The starting design is an 88-residue helical minibinder that lays its second and third helices against a largely helical surface of its target, the arthropod pre-mRNA cleavage complex 2 protein Pcf11-like isoform X1. All structures and binding outcomes described here come from computation, not measurement.

Target sequence, possibly a single domain: MFASKSKEVADEYISSLSDLTINSKPLINMLTMLAEDNIEHAPAIVQAVETHLQKVRSDIKLPVLYLIDSIVKNVNGNYLNLFTQNIVNTFCDVFEKVDENTRASMWKLRQTWNDVFPPKNYFH

Starting binder: MSISDEEVKKIAKEFKRRIKELEKLVKQVPPPFHRLFRRLFRMLYRLLEKLENASAEDREELVKKLEKRLRKVGKRIEELKEEFKDLQ

Structure prediction before any mutation:
């Protein structure tokens, strides 16, 4: 029922995530709109995004991090609380798996998060 | 004064016309983006159906929501058209 609906929403969002293979602001903005449209299913969307991030090639991980950034800054709501739960582990795991140029970009992104996520999440 | 049954039908018809116009404009956007736009149009049609079936008290909020989402989708189309116009 509602659990089945959340799974259906997450599966559709995962399918849409597969289109995010480059750092494209229009793509990230459209995926952010879909996340906003499905905010009542935010736990399933967050799990879908975090799972996708773990599975994709290292060169696609940065666009997905930019998507997380866009959702938390532009939709907010329950997404901030949900992403906060794993963001430190997620960021650190990705940081270890990407090349030096990507790590530099991730460092710049992290600098924008001091006013977004609680400070304890960035003690690395 | 709330939006009457007759008024909501006229408003929904105009929104449907605008969605169809955006669907035409997407054809000018590179094909890799078409699948994502189809999902955005599904969202817009779902909101339109919600408006058509809404009680009078919900109509004004749904109209505002649909207008906002329609404008955002239109903006994404124009951004992608501009970004890729030189490839045409």
């Amino acid at each position: 029922m509602f659990a089945s609906k959340s799974k259906e929403v997450a599966d559709e969002y995962i399918s849409s995530l597969s289109d995010l293979t480059i750092n494209s602001k229009p793509l990230i903005n459209m995926l952010t709109m879909l996340a906003e449209d499905n905010i009542e299913h935010a736990p399933a969307i967050v799990q879908a995004v975090e799972t996708h991030l773990q599975k994709v090639r290292s060169d696609i991980k940065l666009p997905v991090l930019y998507l997380i950034d866009s959702i938390v800054k532009n939709v907010n709501g329950n997404y901030l609380n949900l992403f906060t739960q794993n963001i430190v582990n997620t960021f650190c795991d990705v940081f270890e798996k990407v090349d030096e140029n990507t790590r530099a970009s991730m460092w710049k992104l992290r600098q924008t998060w001091n006013d977004v996520f609680p400070p304890k999440n960035y003690f690395h | 004064m709330s939006i009457s049954d007759e008024e909501v039908k006229k408003i929904a018809k105009e929104f449907k016309r605008r969605i169809k116009e955006l669907e035409k404009l997407v054809k000018q956007v590179p094909p890799p983006f078409h699948r994502l736009f189809r999902r955005l149009f599904r969202m817009l049609y779902r909101l339109l159906e919600k408006l058509e079936n809404a009680s009078a008290e919900d109509r004004e909020e749904l109209v505002k929501k649909l207008e906002k989402r329609l404008r955002k989708v239109g903006k994404r189309i124009e951004e992608l058209k501009e970004e890729f116009k030189d490839l045409q």

On binder helix 2, F33, L36, F37 and L40 cover a hydrophobic patch formed by target L27, M30, L31, M33 and L34, while nearby arginines pair with target E12, D19 and D37. Helix 3 runs alongside, from target D37 to P26. Each trial mutates the running best and is compared with it. Residues belong to the binder unless marked as the target's.

What does R69F, on helix 3, do to the starting design? Predicted affinity increases greatly. R69 forms a salt bridge with target D37, whereas F69 rests against target M33 and E36, and neighboring K68 gains a salt bridge with that glutamate. Covering nonpolar surface with a ring seems to be worth more here than the original charge pair. This variant becomes the running best.

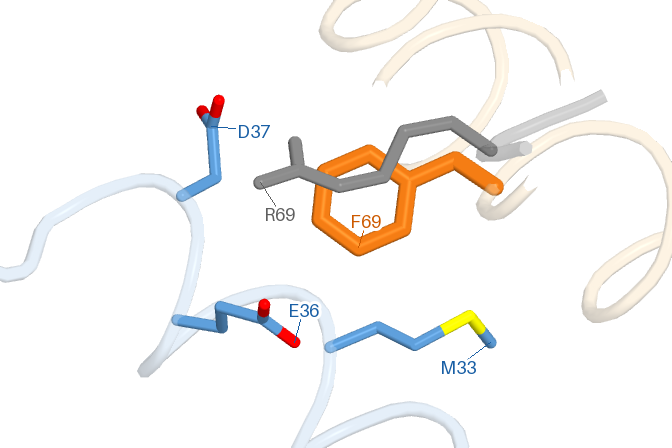
R69F beside target M33, E36 and D37, with the old side chain in gray, the new one in orange and target residues in blue. Only one of the repeated predictions is pictured each time, with dashes for its possible hydrogen bonds; the text counts only contacts that most of the models share.

How does F37Y/R39K, on helix 2, fare? Predicted binding is much weaker. Y37 still meets target M30, and K39 keeps the hydrogen bonds to target S15 and S16 but not the arginine's packing against them. R35 loses its hydrogen bonds to target S18 and the S15 backbone, while L36 shifts from target L31 to L27. These conservative mutations appear to unsettle their neighbors, though the trial cannot separate their effects.

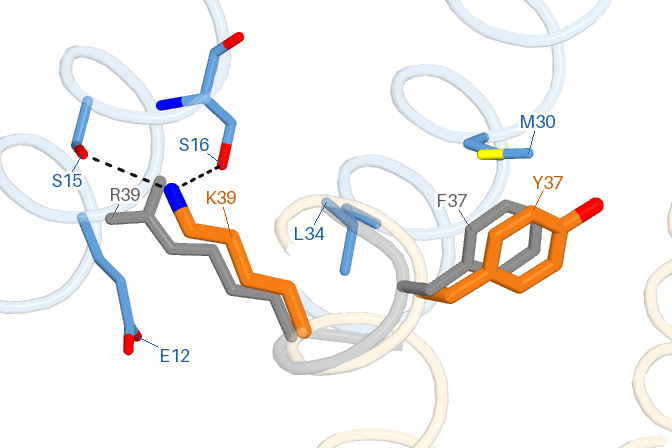
R39K and F37Y with target E12, S15, S16, M30 and L34.

What follows from R46E/E83Y? Predicted affinity decreases sharply. On helix 2, E46 gives up the salt bridge to target D37 and only grazes target K5. On helix 3, Y83 lies more fully against target P26. K72 picks up target D37, but K68 loses target E36 and L40 loses target M30. Reversing a charge beside an acidic surface is a plausible cause, although the tyrosine may contribute.

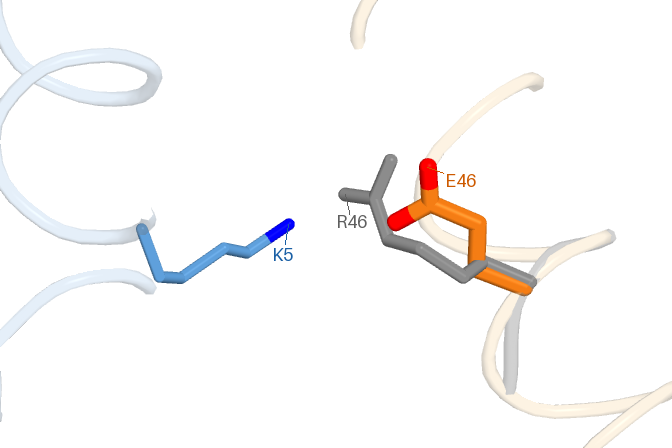
R46E near target K5, with the old binder laid onto the new pose.

What is the effect of F37V/K65A? The pair is predicted to be deleterious. V37 still touches target M30, while A65, on helix 3, loses the lysine's faint contact with target D37. R76 also leaves target P26 as E83 settles against it. Valine may cover the methionine less well than a ring does, or the positive charge at position 65 may be missed.

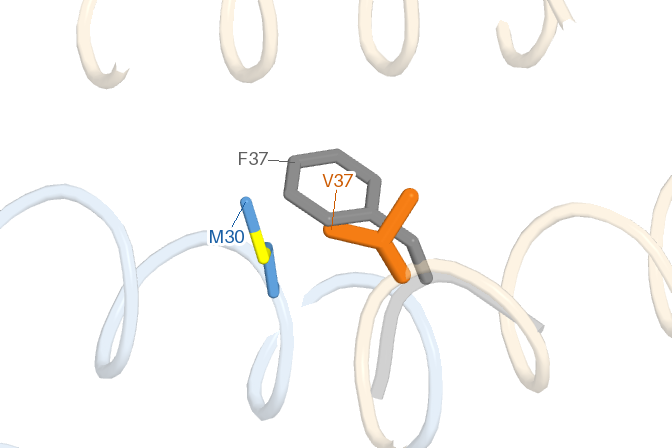
F37V next to target M30.

What happens with F37N/L40E? Predicted affinity is far lower, and the binder cannot be placed reliably on the target. In the running best, both positions touch target M30, and L40 also reaches target M33 and L34. Polar side chains here would probably have to shed water without finding hydrogen-bonding partners in return.

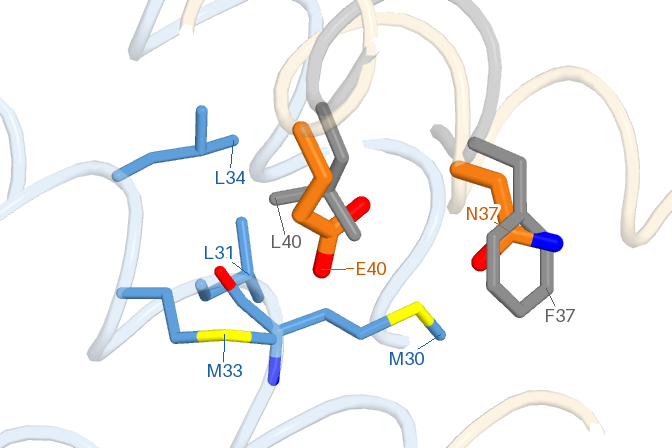
L40E and F37N laid onto the earlier design's pose, with target M30, L31, M33 and L34.

How does helix 3 respond to E79Y/E83D? Predicted binding becomes much weaker. E79 lies against target P26 and E83 brushes it, but neither Y79 nor D83 keeps a steady contact with the target. Lost coverage of the proline may matter, as may aspartate's poorer fit to a helix.

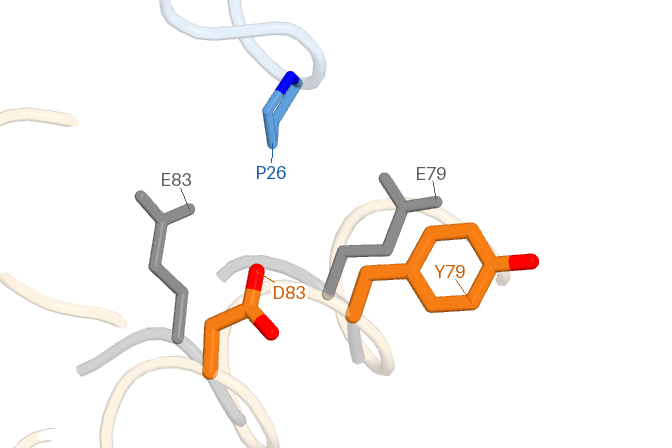
E79Y and E83D near target P26.

What does K72H change? It is predicted to be neutral. Histidine leans on target M33 from helix 3 just as lysine does, which suggests that a full positive charge is not essential at this position. The running best keeps K72.

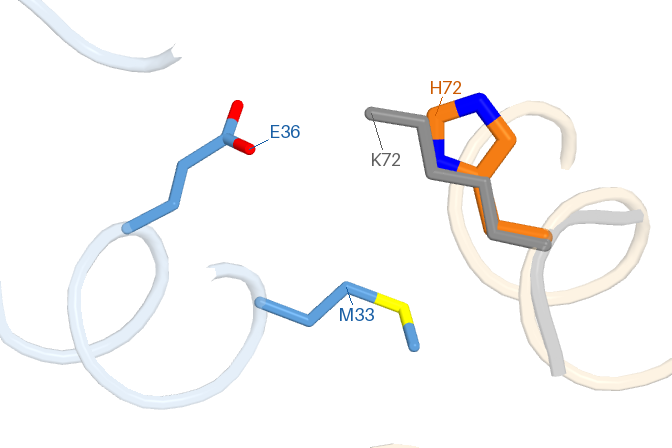
K72H with target M33 and E36.

What about V73G, one residue along? Predicted affinity decreases greatly. V73 sits against target M33, whereas the glycine variant has no dependable bound arrangement. Glycine removes the side chain and makes the backbone more flexible, so it may both leave a gap and loosen helix 3.

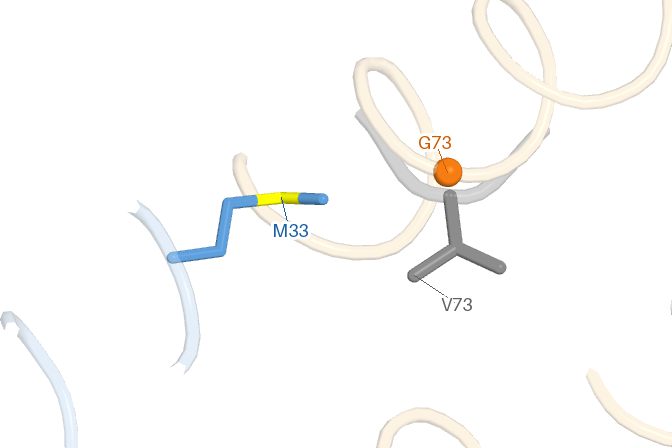
V73G beside target M33.

Where does L47A/E83D lead? Predicted affinity is much lower. L47, on helix 2, only skims target D37, as E83 does target P26, yet the variant's position on the target becomes uncertain. Such light contacts do not explain so large a change, and an effect on the binder's own fold is possible.

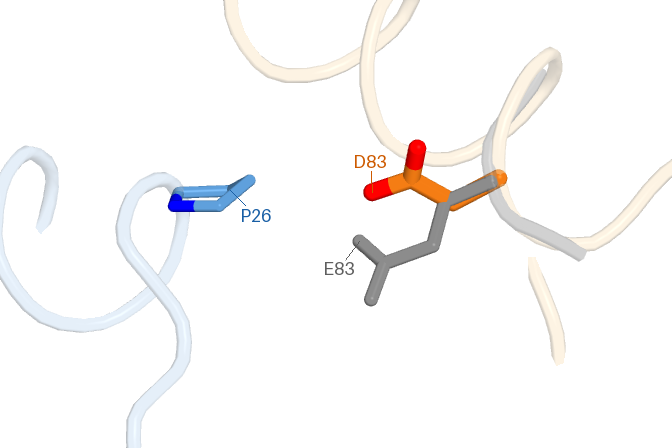
E83D laid onto the earlier design's pose, near target P26.

How does E79I do on its own? It is predicted to be strongly deleterious. Glutamate rests on target P26, but with isoleucine no trustworthy model of the complex emerges. Together with the tyrosine tried earlier, this hints that position 79 suits a flexible, polar side chain even though its partner is nonpolar.

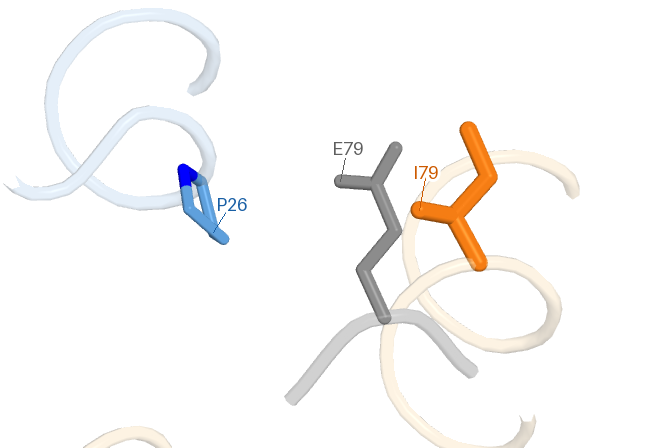
E79I next to target P26.

What comes of F33W/R46A, toward opposite ends of helix 2? Predicted binding is far weaker. W33 keeps target L27 and extends to target M30, but A46 cannot form the salt bridge with target D37. R35 again loses its hydrogen bonds, and L36 leaves target L31. Either the bulkier ring or the missing arginine could be responsible, although both trials that replace R46 fare badly.

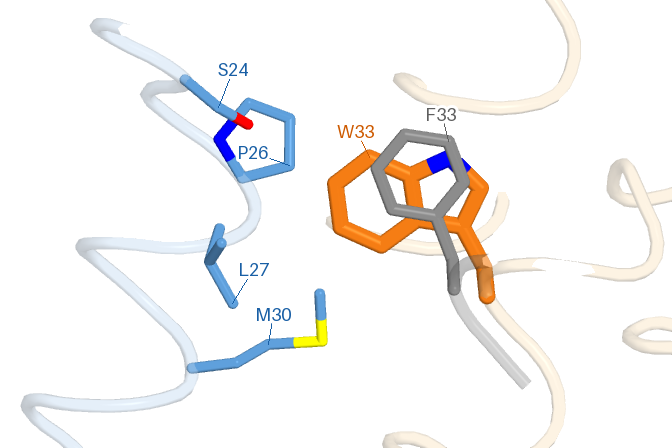
F33W among target S24, P26, L27 and M30.

How does L40V/F69M compare with the running best? Predicted affinity is lower. V40 retains target M30 and L34, and M69 retains target E36, but both lose target M33. The hydrogen bond from R35 to the backbone of target S15 also disappears. Uncovering target M33 is a likely cost, though it cannot be assigned to either mutation alone.

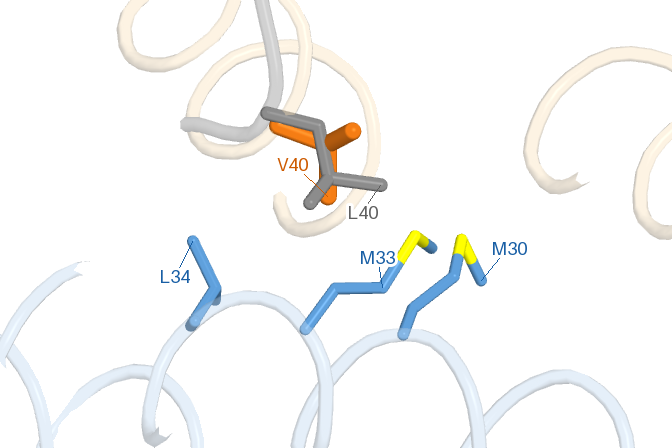
L40V with target M30, M33 and L34.

What does K65Q/F69E bring? Predicted affinity decreases steeply, and the binding mode is left unresolved. The mutations remove a lysine close to target D37 and the ring that covers target M33 and E36. In the earlier arrangement, E69 would probably sacrifice that packing and be repelled by the target's acidic side chains.

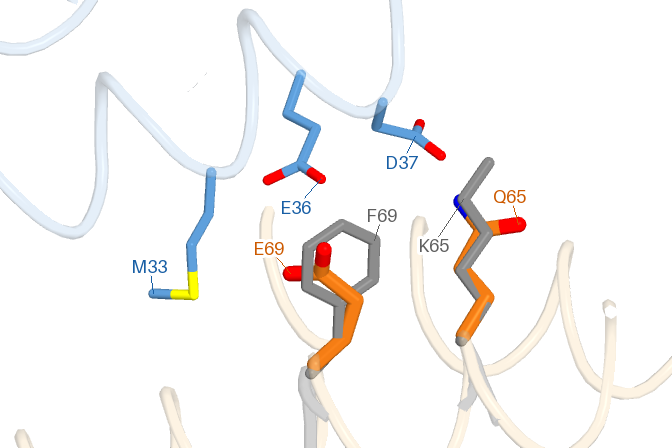
F69E and K65Q laid onto the earlier design's pose, with target M33, E36 and D37.

What is the result of R39Q? The mutation is predicted to be highly deleterious. R39 lies along target S15 and S16 and hydrogen-bonds to them, while the glutamine variant finds no reliable placement. Glutamine can also form hydrogen bonds, so the missing ingredient may be reach or positive charge, with target E12 and D19 nearby.

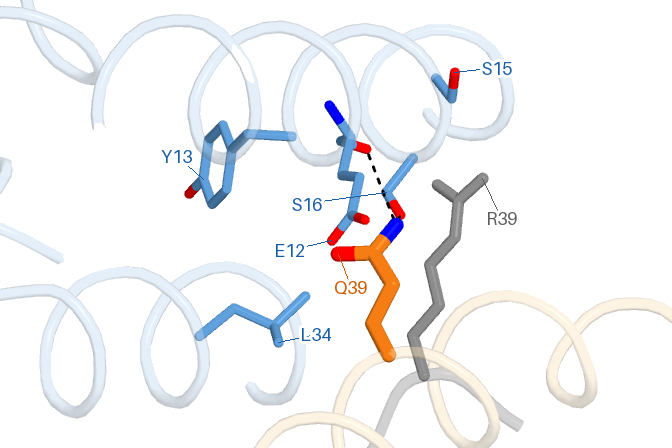
R39Q with target E12, Y13, S15, S16 and L34.

How does K72V turn out? Predicted binding is much weaker. V72 still touches target M33, but L36 loses target L31 and R76 loses target N29. Since histidine is tolerated here, shape is a likelier cause than charge: valine is short and branches next to the backbone, which suits a helix poorly.

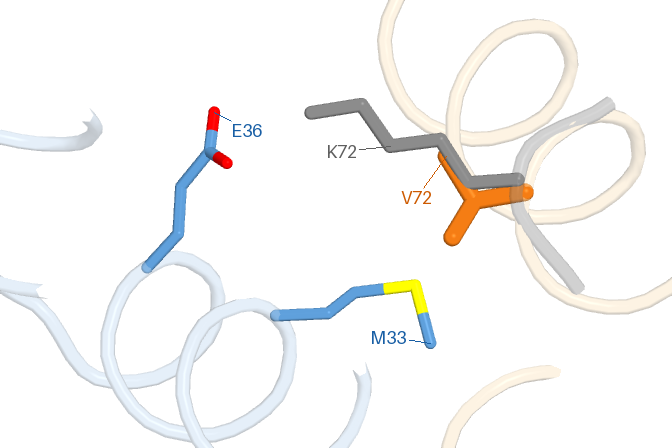
K72V beside target M33 and E36.

What difference does K16R/K68R make? Predicted affinity is essentially unchanged. Position 16, on helix 1, has no lasting contact with the target in either form, and R68 preserves the salt bridge to target E36. Either basic residue appears to serve, and neither mutation is carried forward.

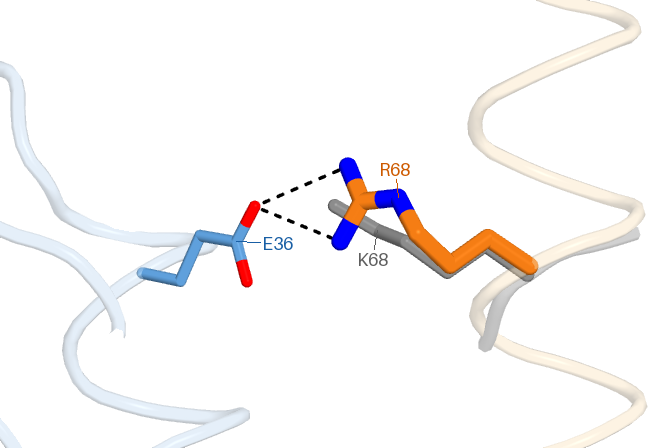
K68R with target E36.

What happens when helix 3 carries K72L/V73T? Predicted affinity increases. L72 takes over the lysine's contact with target M33, while T73 touches that methionine more lightly than valine does. R35 loses its hydrogen bond to the backbone of target S15. Leucine reaches farther than valine and favors helices, so it may suit position 72, but neither mutation is tested alone. Both join R69F in the running best.

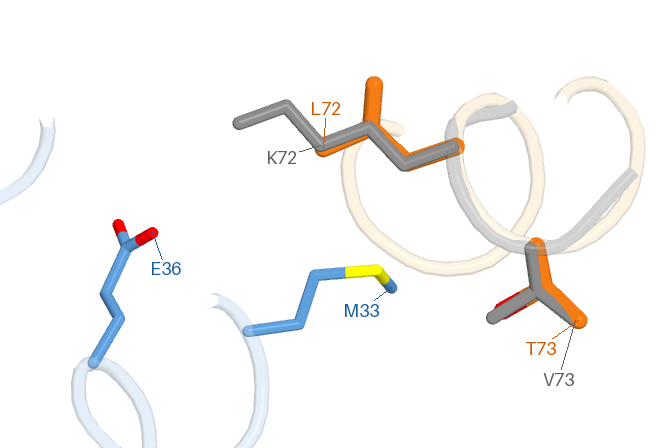
K72L and V73T with target M33 and E36.

What is the outcome of R39K/R76S? Predicted binding is stronger. K39 keeps the hydrogen bonds to target S15 and S16, and trades packing on the latter for packing and a salt bridge with target E12. On helix 3, S76 stays against target P26 and M30 but releases target N29. The new charge pair may help, yet R39K also appears in the much poorer F37Y/R39K variant, where that pair does not form. Its value may depend on context, or the gain may come from R76S. Both mutations enter the running best.

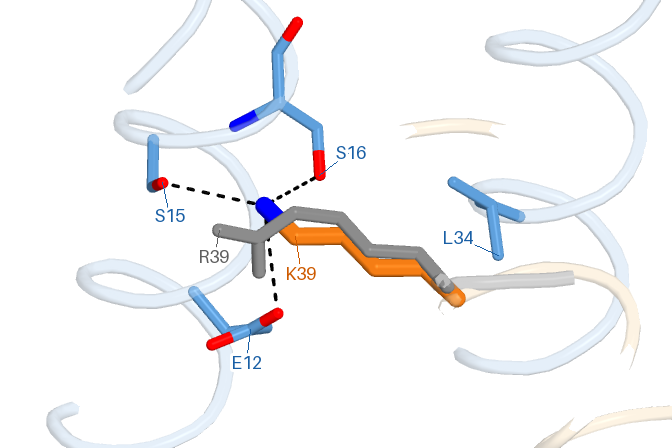
R39K with target E12, S15, S16 and L34.

How does M43K, on helix 2, fare? Predicted affinity is far lower. M43 lies against target M33 and D37. K43 instead touches target L34, forms a salt bridge with target D37 and hydrogen-bonds to target N38. Although L36 and K39 gain some contacts, R46 loses its salt bridge to target D37, K39 loses its own to target E12, and L40 leaves target L34. The lysine seems to displace existing interactions while removing nonpolar cover from target M33, and it is not kept.

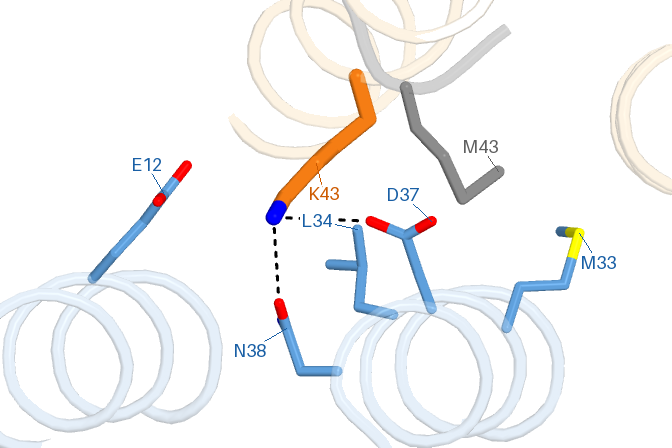
M43K among target E12, M33, L34, D37 and N38.

The best design overall carries R39K/R69F/K72L/V73T/R76S. Its predicted affinity is much higher than that of the starting design, and its interface is modelled with confidence.

Final binder: MSISDEEVKKIAKEFKRRIKELEKLVKQVPPPFHRLFRKLFRMLYRLLEKLENASAEDREELVKKLEKFLRLTGKSIEELKEEFKDLQ

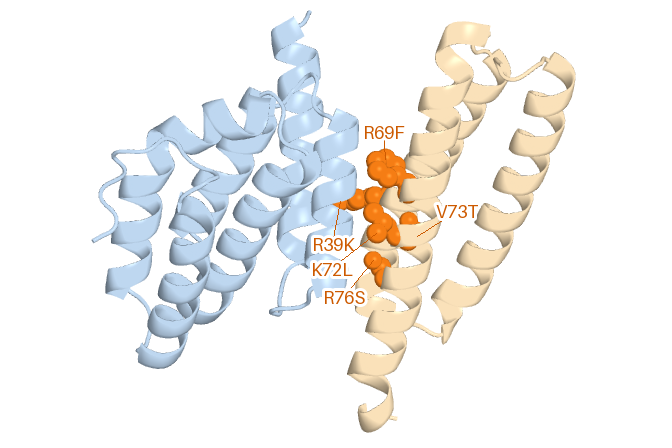
The whole final complex, with the target in pale blue, the binder in pale orange and side chains that differ from the start as orange spheres.

Against this target, the predictions favor a hydrophobic center flanked by positive charges. F33, L36, F37 and L40 cover target L27, M30 and L34, while L40, M43, F69 and L72 surround target M33. Phenylalanine at position 69 is the only gain traced to a single mutation. Leucine at 72 is favored together with threonine at 73, as is serine at 76 together with lysine at 39.

Around that center, the predictions favor long, basic side chains: R35 for target D19, K39 and R42 for target E12, R46 for target D37, and lysine or arginine at 68 for target E36. They also support keeping the end of helix 3 as it is, with E79 and L80 on target P26, E83 hydrogen-bonded to target S24 and F84 on target I22.

The changes they disfavor include charges at the central positions 40, 43 and 69, glutamine at 39, valine at 72, glycine at 73, bulky hydrophobic residues at 79 and replacements for F37 or R46, though several of these lessons rest on paired mutations. A new salt bridge is best judged by what it does to the packing and charge pairs already in place.